Engineer: The target is an ester cyclase from Arenibacter, with this sequence: MEQLKVMKMPHIPLLLIVLCWVSCNNNPRSIGNSSSPKNKTPAMINGNPNLKASIDAYLSIKNPDTLNMLVTDNYVRNMNGIPVVTNKSELKARLNLYFTGFPDYHIAVSHSIICDSQGYINWVFSGTHTGLFGDVAATGKKIKINGFSHLYFNKQGQLYQEDIFYNELEFLQQLGYSLTTPNLK

The starting minibinder is: MTQEEAEKLLPEQFAYLDKVLQKVAEASDEELEKYDKLAYEAIDEIIEELKKDPGLTDDELEQIYILALSKLRHAKDQNEEEKVYGVKPNN

Structure prediction before any mutation:
């Protein structure tokens, strides 16, 4: 004797996961619209063109001293989910480590989106290990790795948080590191 | 200012910092907070001693501070890299 017990699934109200279509410009357009000058330039309602300039300045830094107004004193950086910088001085120190090790340090932006007070940047880091990198003497190795930055800006346009996800294992392997056998104990 | 030039100003204090930084690089998760704190204390002591030297400008003091923090950052990077990837530099 078999009874098919048809349990009525509770009607899950169709929770449409509404994809929040945030209209963000890819590579925000220049505001320099000079084709129709009027008495007064309208205020931008939903744009923040200063953030593109701030991002470009930040990514082009070659000297930690030029960070002065670009980031907050309490700036934080997470790298691959790990907090590695908790203030501006620690950011300067991390940048100094890389600029010393890789004097030809360069960040190329492959794609960017700016939405209100945030930036979303796909980048490629490149450099040649020709200087002292911490306690590691120059190896002459060339580095090219991909990464992503999520940038958070305050109302004054200063960067206060950066979340980085990047090819850390690839970076280490390009520098000549090797993996050890997994420890299964 | 170069790393060698800065370290010559307070060689014993920088030698102590380097010993603490070695502990940071090798620290277990349970020990890391302790050695990180000791490293910051050693750095602060270096800077406080150097402030007594009237021949050092504020900019030079900041440069030395940034250098010391760079060494600490590198030691923490080494700690994380070994724990996450089990990597060592090949010479």

Analyst: All the structures and binding effects here come from computation, not measurement.

Engineer: The binder's Glu81 rests against the target's Leu172, close to the negative charge of its Glu168. Is Glu81Arg likely to make the binder stickier?

Analyst: Yes, it is predicted to be far stickier, and this variant becomes the parent. Arg81 keeps the Leu172 contact, forms a salt bridge with Glu168 and hydrogen-bonds to the target's Tyr98. Relieving the repulsion between two acids and adding contacts probably outweighs bringing a positive charge near the target's Arg94.

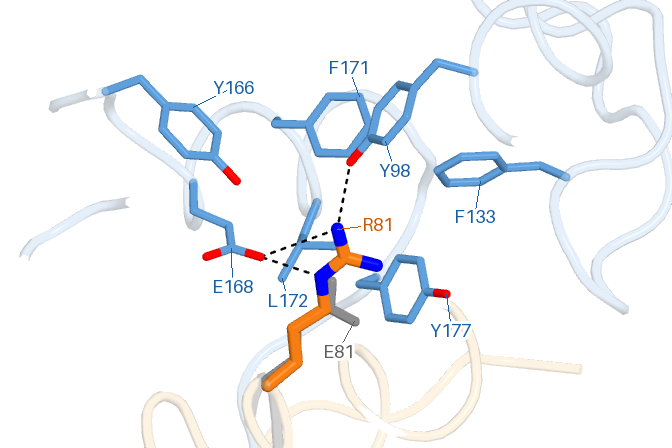
Glu81Arg, with the old side chain gray, the new one orange, and target residues including Tyr98, Glu168 and Leu172 blue. Each close-up shows one of several predicted models, with close polar atoms joined by dashes; some don't hold up in repeat predictions, and the text doesn't count them.

Engineer: The binder's Glu80 only grazes the target's Ile82 and Val84. Is the Glu80Tyr variant worse at binding than the parent?

Analyst: No, it is predicted to be better, so Tyr80 is carried forward. It settles against Ile82, and an aromatic ring plausibly suits that hydrophobic side chain better than a carboxylate does. The gain comes even though the binder's Asn90 loses contacts with the target's Tyr177 and Ser178.

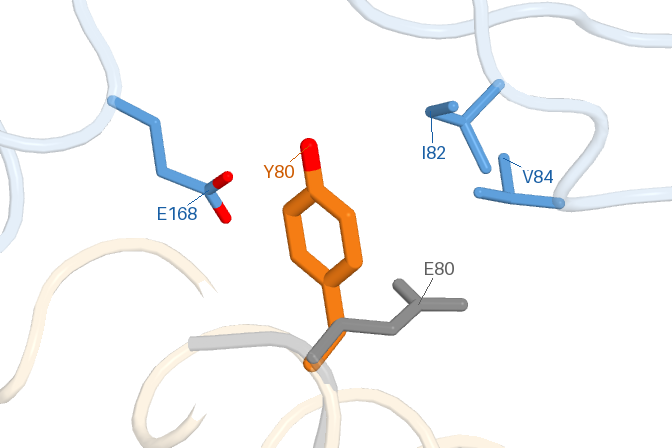
Glu80Tyr beside the target's Ile82, Val84 and Glu168.

Engineer: The binder's Asp59 has no lasting contact with the target. How does predicted affinity change with Asp59Lys?

Analyst: It holds steady, and the parent stays. Lys59 forms a salt bridge with the target's Asp65, but such pairs often barely repay the cost of displacing water, which may be the case here.

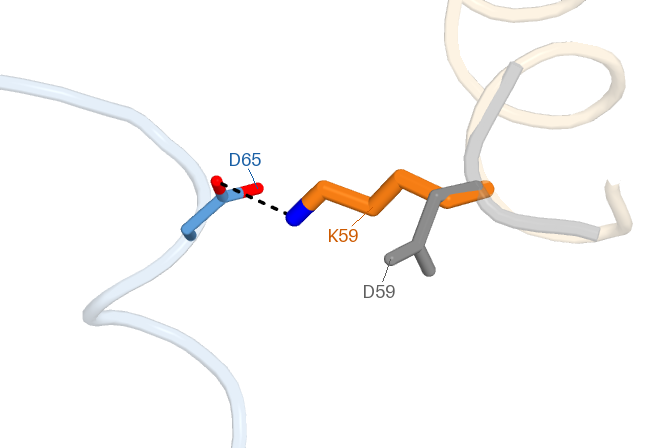
Asp59Lys with the target's Asp65.

Engineer: The binder's Arg81 touches the target's Tyr98, Glu168 and Leu172. Is complex formation favoured or disfavoured by Arg81Trp?

Analyst: Neither, as modelled, so arginine remains. Trp81 hydrogen-bonds to Glu168 and lies against the target's Phe133, Phe171, Leu172 and Tyr177. The binder's His74 and Gln78 trade their hydrogen bonds to the target's Asp135 for ones to the Phe133 backbone and Tyr177, respectively. Broader packing seems to make up for the lost salt bridge.

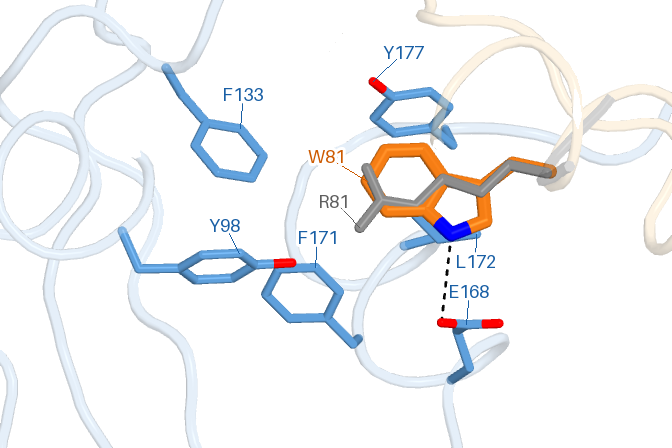
Arg81Trp among the target's Phe133, Glu168, Phe171, Leu172 and Tyr177.

Engineer: The binder's Ser70 sits against the target's Ala93, hydrogen-bonding to its backbone and to Asn96 on the same target helix. Does Ser70Val damage binding?

Analyst: It does: predicted binding suffers badly, and serine stays. No reliable bound arrangement emerges, so there are no new contacts to explain the loss. Possibly valine, which branches near the backbone and has no side-chain hydrogen bonds to offer, is a poor fit for this close polar contact.

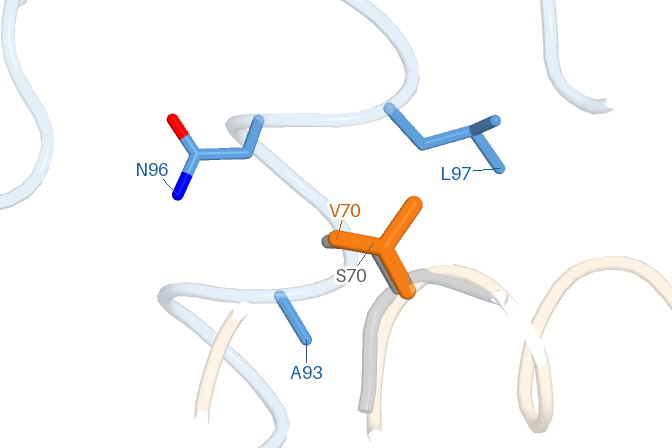
Ser70Val with the target's Ala93, Asn96 and Leu97.

Engineer: The binder's Arg73 touches the target's Val84 and Arg94 and hydrogen-bonds to the Val84 backbone. Is Arg73Thr likely to make the binder stickier?

Analyst: Yes, it is expected to be stickier, and this becomes the parent. Thr73 gives up Val84 but still touches Arg94. The binder's Arg81 is no longer close to Arg94, and its Asn90 regains the hydrogen bond to the target's Ser178. Less crowding of positive charge is the likely benefit.

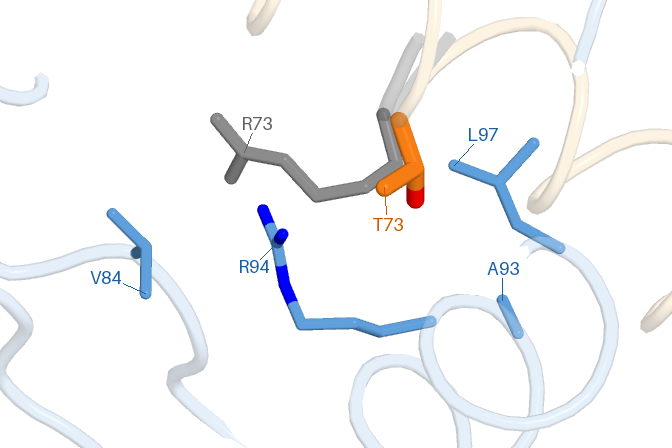
Arg73Thr near the target's Val84, Ala93, Arg94 and Leu97.

Engineer: Glu33, in the binder's third helix, leans on the target's Gln3. Describe the change in predicted affinity from Glu33Asn.

Analyst: It stays about level, so Glu33 is kept. Asn33 makes no persistent contact, which suggests that touching the target's N-terminal end contributes little.

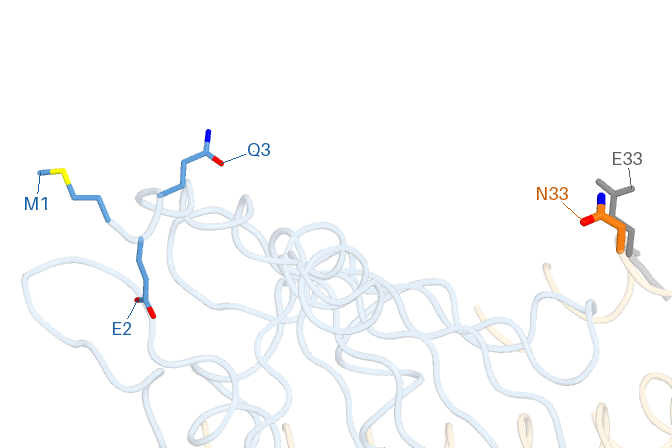
Glu33Asn with the target's Met1, Glu2 and Gln3.

Engineer: The binder's Ser70 still hydrogen-bonds to the target's Asn96 and Ala93 backbone. Does the Ser70Gln variant bind worse than the parent?

Analyst: No, they are predicted to be comparable, and the parent stands. Gln70 keeps a hydrogen bond to Asn96 and reaches the target's Leu97, while both it and the binder's Leu69 lose contact with Ala93. Since a larger residue is tolerated, valine's trouble probably lies in its branching or lack of polarity.

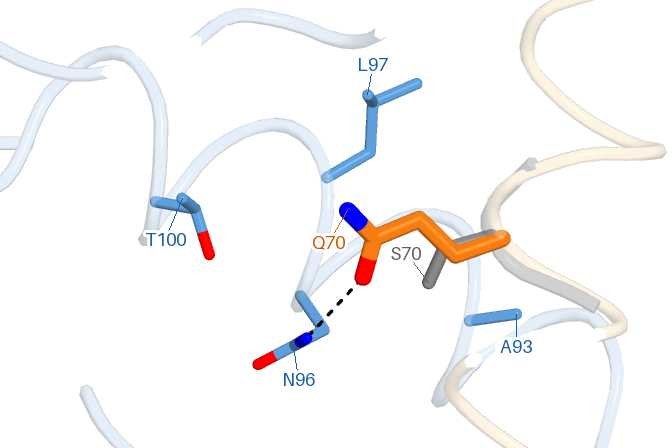
Ser70Gln beside the target's Ala93, Asn96, Leu97 and Thr100.

Engineer: The binder's His74 lies against the target's Leu97 and Gly134 and hydrogen-bonds to its Asp135. Does His74Phe favour or disfavour the complex?

Analyst: Neither; computed complex formation is about the same, and histidine stays. Phe74 covers Leu97 and the target loop from Phe133 to Val136, but the hydrogen bonds to Asp135 disappear, including the one from the binder's Gln78. Added packing appears to balance the lost polar contacts.

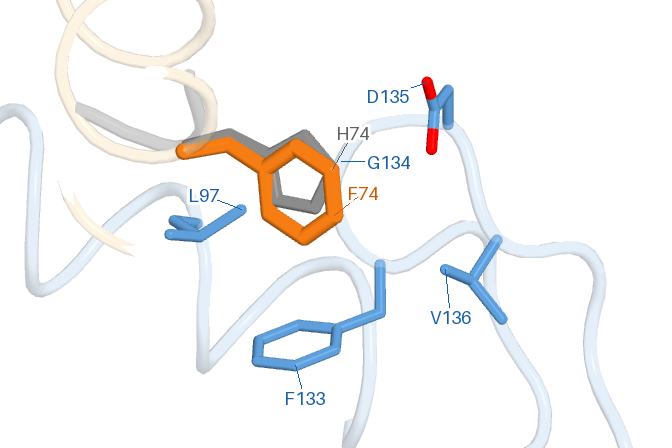
His74Phe with the target's Leu97 and Phe133 through Val136.

Engineer: The binder's Tyr85 nestles against the target's Glu168, Leu169 and Leu172, with a hydrogen bond to Glu168. Assess whether Tyr85Asn damages binding.

Analyst: It does; predicted binding suffers, so tyrosine is retained. Asn85 only brushes the target's Ser178, Leu179 and Thr180. The binder shifts, and its Pro89 comes away from the target's Tyr177. Asparagine is probably too short and polar to replace a ring that covers leucines while reaching an acid.

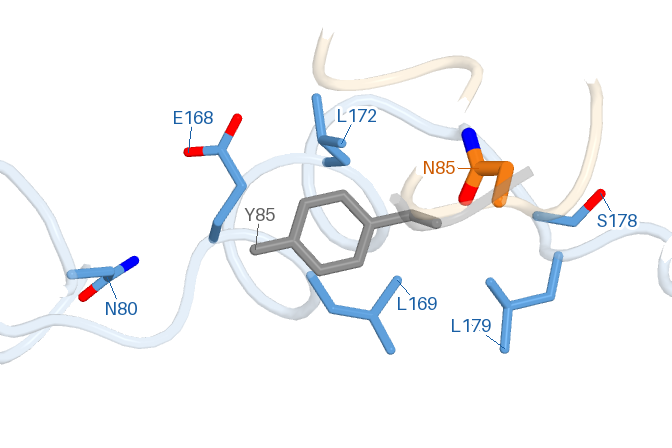
Tyr85Asn near the target's Glu168, Leu169, Leu172, Ser178 and Leu179.

Engineer: In the current parent, the binder's Asp59 forms a salt bridge with the target's Lys38. Would Asp59Leu make the binder stickier?

Analyst: No, binding is predicted to be unchanged, and Asp59 remains. Leu59 finds no steady partner, while the binder's Ile66 picks up contact with the target's Asn96. With an acid, a base and a hydrophobic residue faring alike, this position seems to matter little.

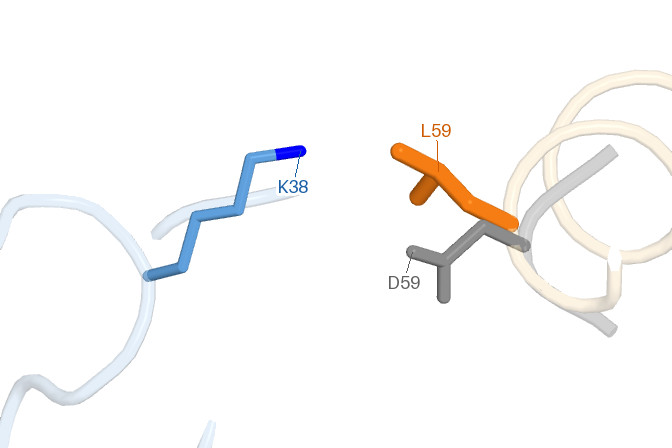
Asp59Leu with the target's Lys38.

Engineer: Val87, in the binder's C-terminal loop, rests on the target's Tyr177 and Leu179. Is the Val87Leu variant a worse binder than the parent?

Analyst: No, their modelled binding is comparable, so valine stays. Leu87 keeps both contacts and also reaches the target's Leu172. Valine may already supply most of the useful hydrophobic burial.

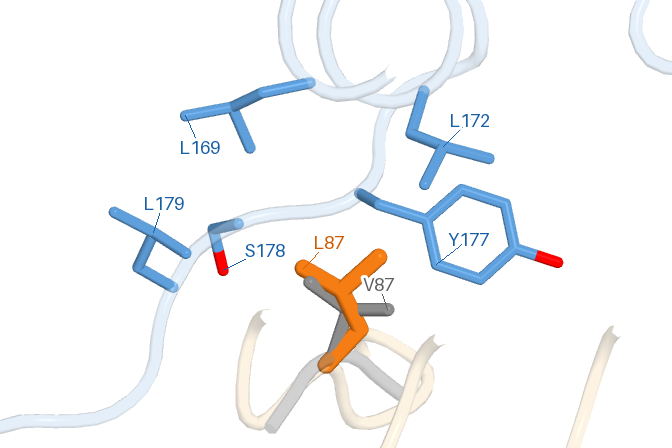
Val87Leu among the target's Leu169, Leu172, Tyr177 and Leu179.

Engineer: With Thr73 now in the binder, its Arg81 still contacts the target's Tyr98, Glu168 and Leu172. What does Arg81Trp do to predicted affinity in this parent?

Analyst: It holds steady again, and arginine is kept. Trp81 hydrogen-bonds to Glu168 and meets the target's Phe133, Phe171, Leu172 and Tyr177, while the binder's His74 loses its bond to the backbone of the target's Asp135. The site apparently accepts either a cation or an aromatic hydrogen-bond donor.

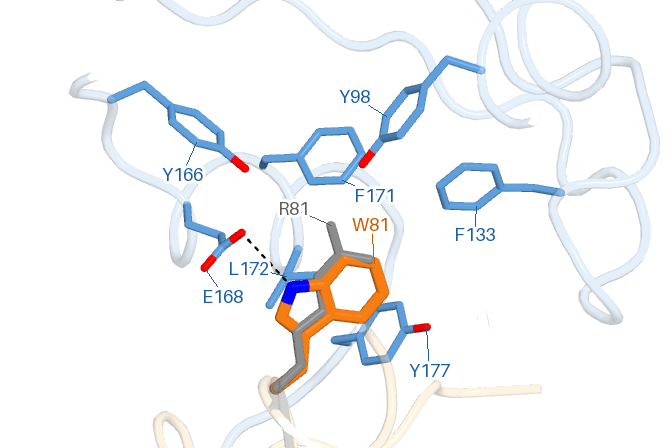
Arg81Trp with the target's Tyr98, Phe133, Glu168, Phe171, Leu172 and Tyr177.

Engineer: Arg81Asp replaces that same binder arginine, with its salt bridge to the target's Glu168. Is complex formation favoured or disfavoured?

Analyst: It is predicted to be disfavoured, so the parent is unchanged. Asp81 still touches the target's Leu172, but loses the hydrogen bond to its Tyr98 and puts a negative charge beside Glu168. Both acids fare worse than arginine here, which points to charge repulsion.

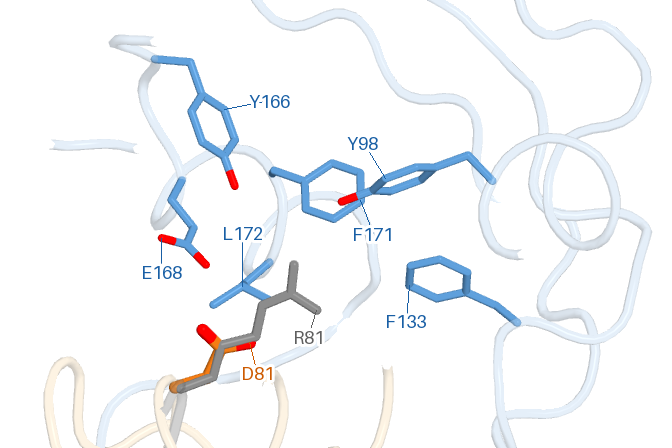
Arg81Asp beside the target's Tyr98, Glu168 and Leu172.

Engineer: The binder's Lys76 makes no sustained contact with the target. Does Lys76Met harm binding?

Analyst: It doesn't; predicted binding is stable, and lysine stays. Met76 has no steady partner either, which probably explains the indifference. Elsewhere, the binder's Ile66 gains contact with the target's Asn96, and the binder's Asn90 loses its bond to the target's Ser178.

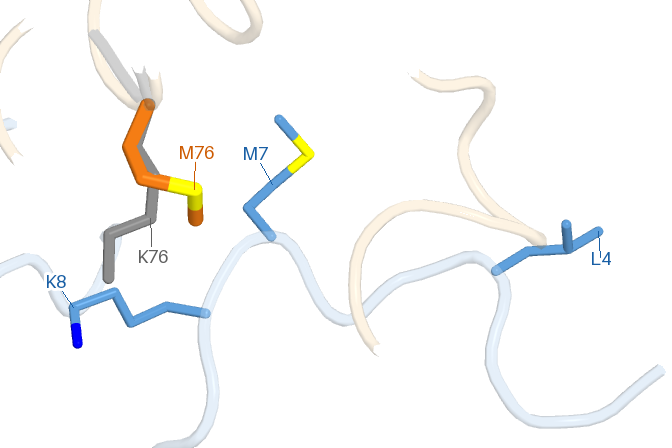
Lys76Met with the target's Leu4, Met7 and Lys8.

Engineer: Which variant is best overall?

Analyst: Arg73Thr/Glu80Tyr/Glu81Arg, which has a confidently modelled interface and is predicted to bind far better than the start. Its sequence is: MTQEEAEKLLPEQFAYLDKVLQKVAEASDEELEKYDKLAYEAIDEIIEELKKDPGLTDDELEQIYILALSKLTHAKDQNYREKVYGVKPNN

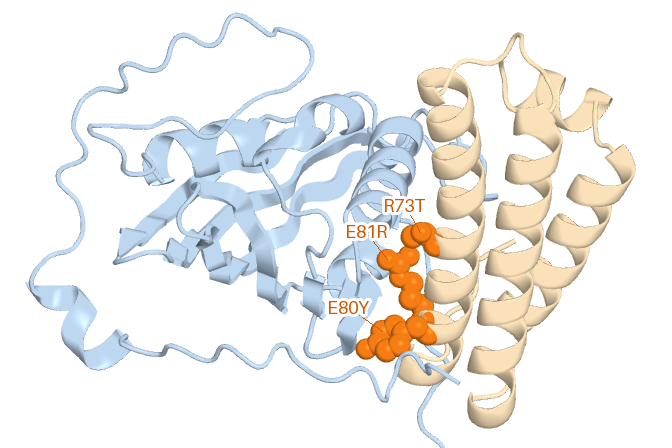
The whole complex, with the target pale blue, the binder pale orange and the Arg73Thr/Glu80Tyr/Glu81Arg side chains as orange spheres.

Engineer: What does this target want from a binder?

Analyst: The binder's fourth helix and the loop after it carry most of the interface. The predictions favour arginine or tryptophan at binder position 81 and tyrosine at 85, each combining packing with a polar link to the target's Glu168. They also favour tyrosine at 80 against the target's Ile82, neutral threonine at 73 beside its Arg94, and serine or glutamine at 70 to hydrogen-bond with its Asn96.

Binder position 74 takes histidine or phenylalanine, and 87 takes valine or leucine, while the substitutions at 33, 59 and 76 make little difference. The binder's Glu62 and Asp77 form salt bridges with the target's Lys92 and Arg94, though no variant tests their worth.

In the binder, the predictions argue against an acid at 81, arginine at 73, valine at 70, and trading the ring at 85 for a short polar side chain.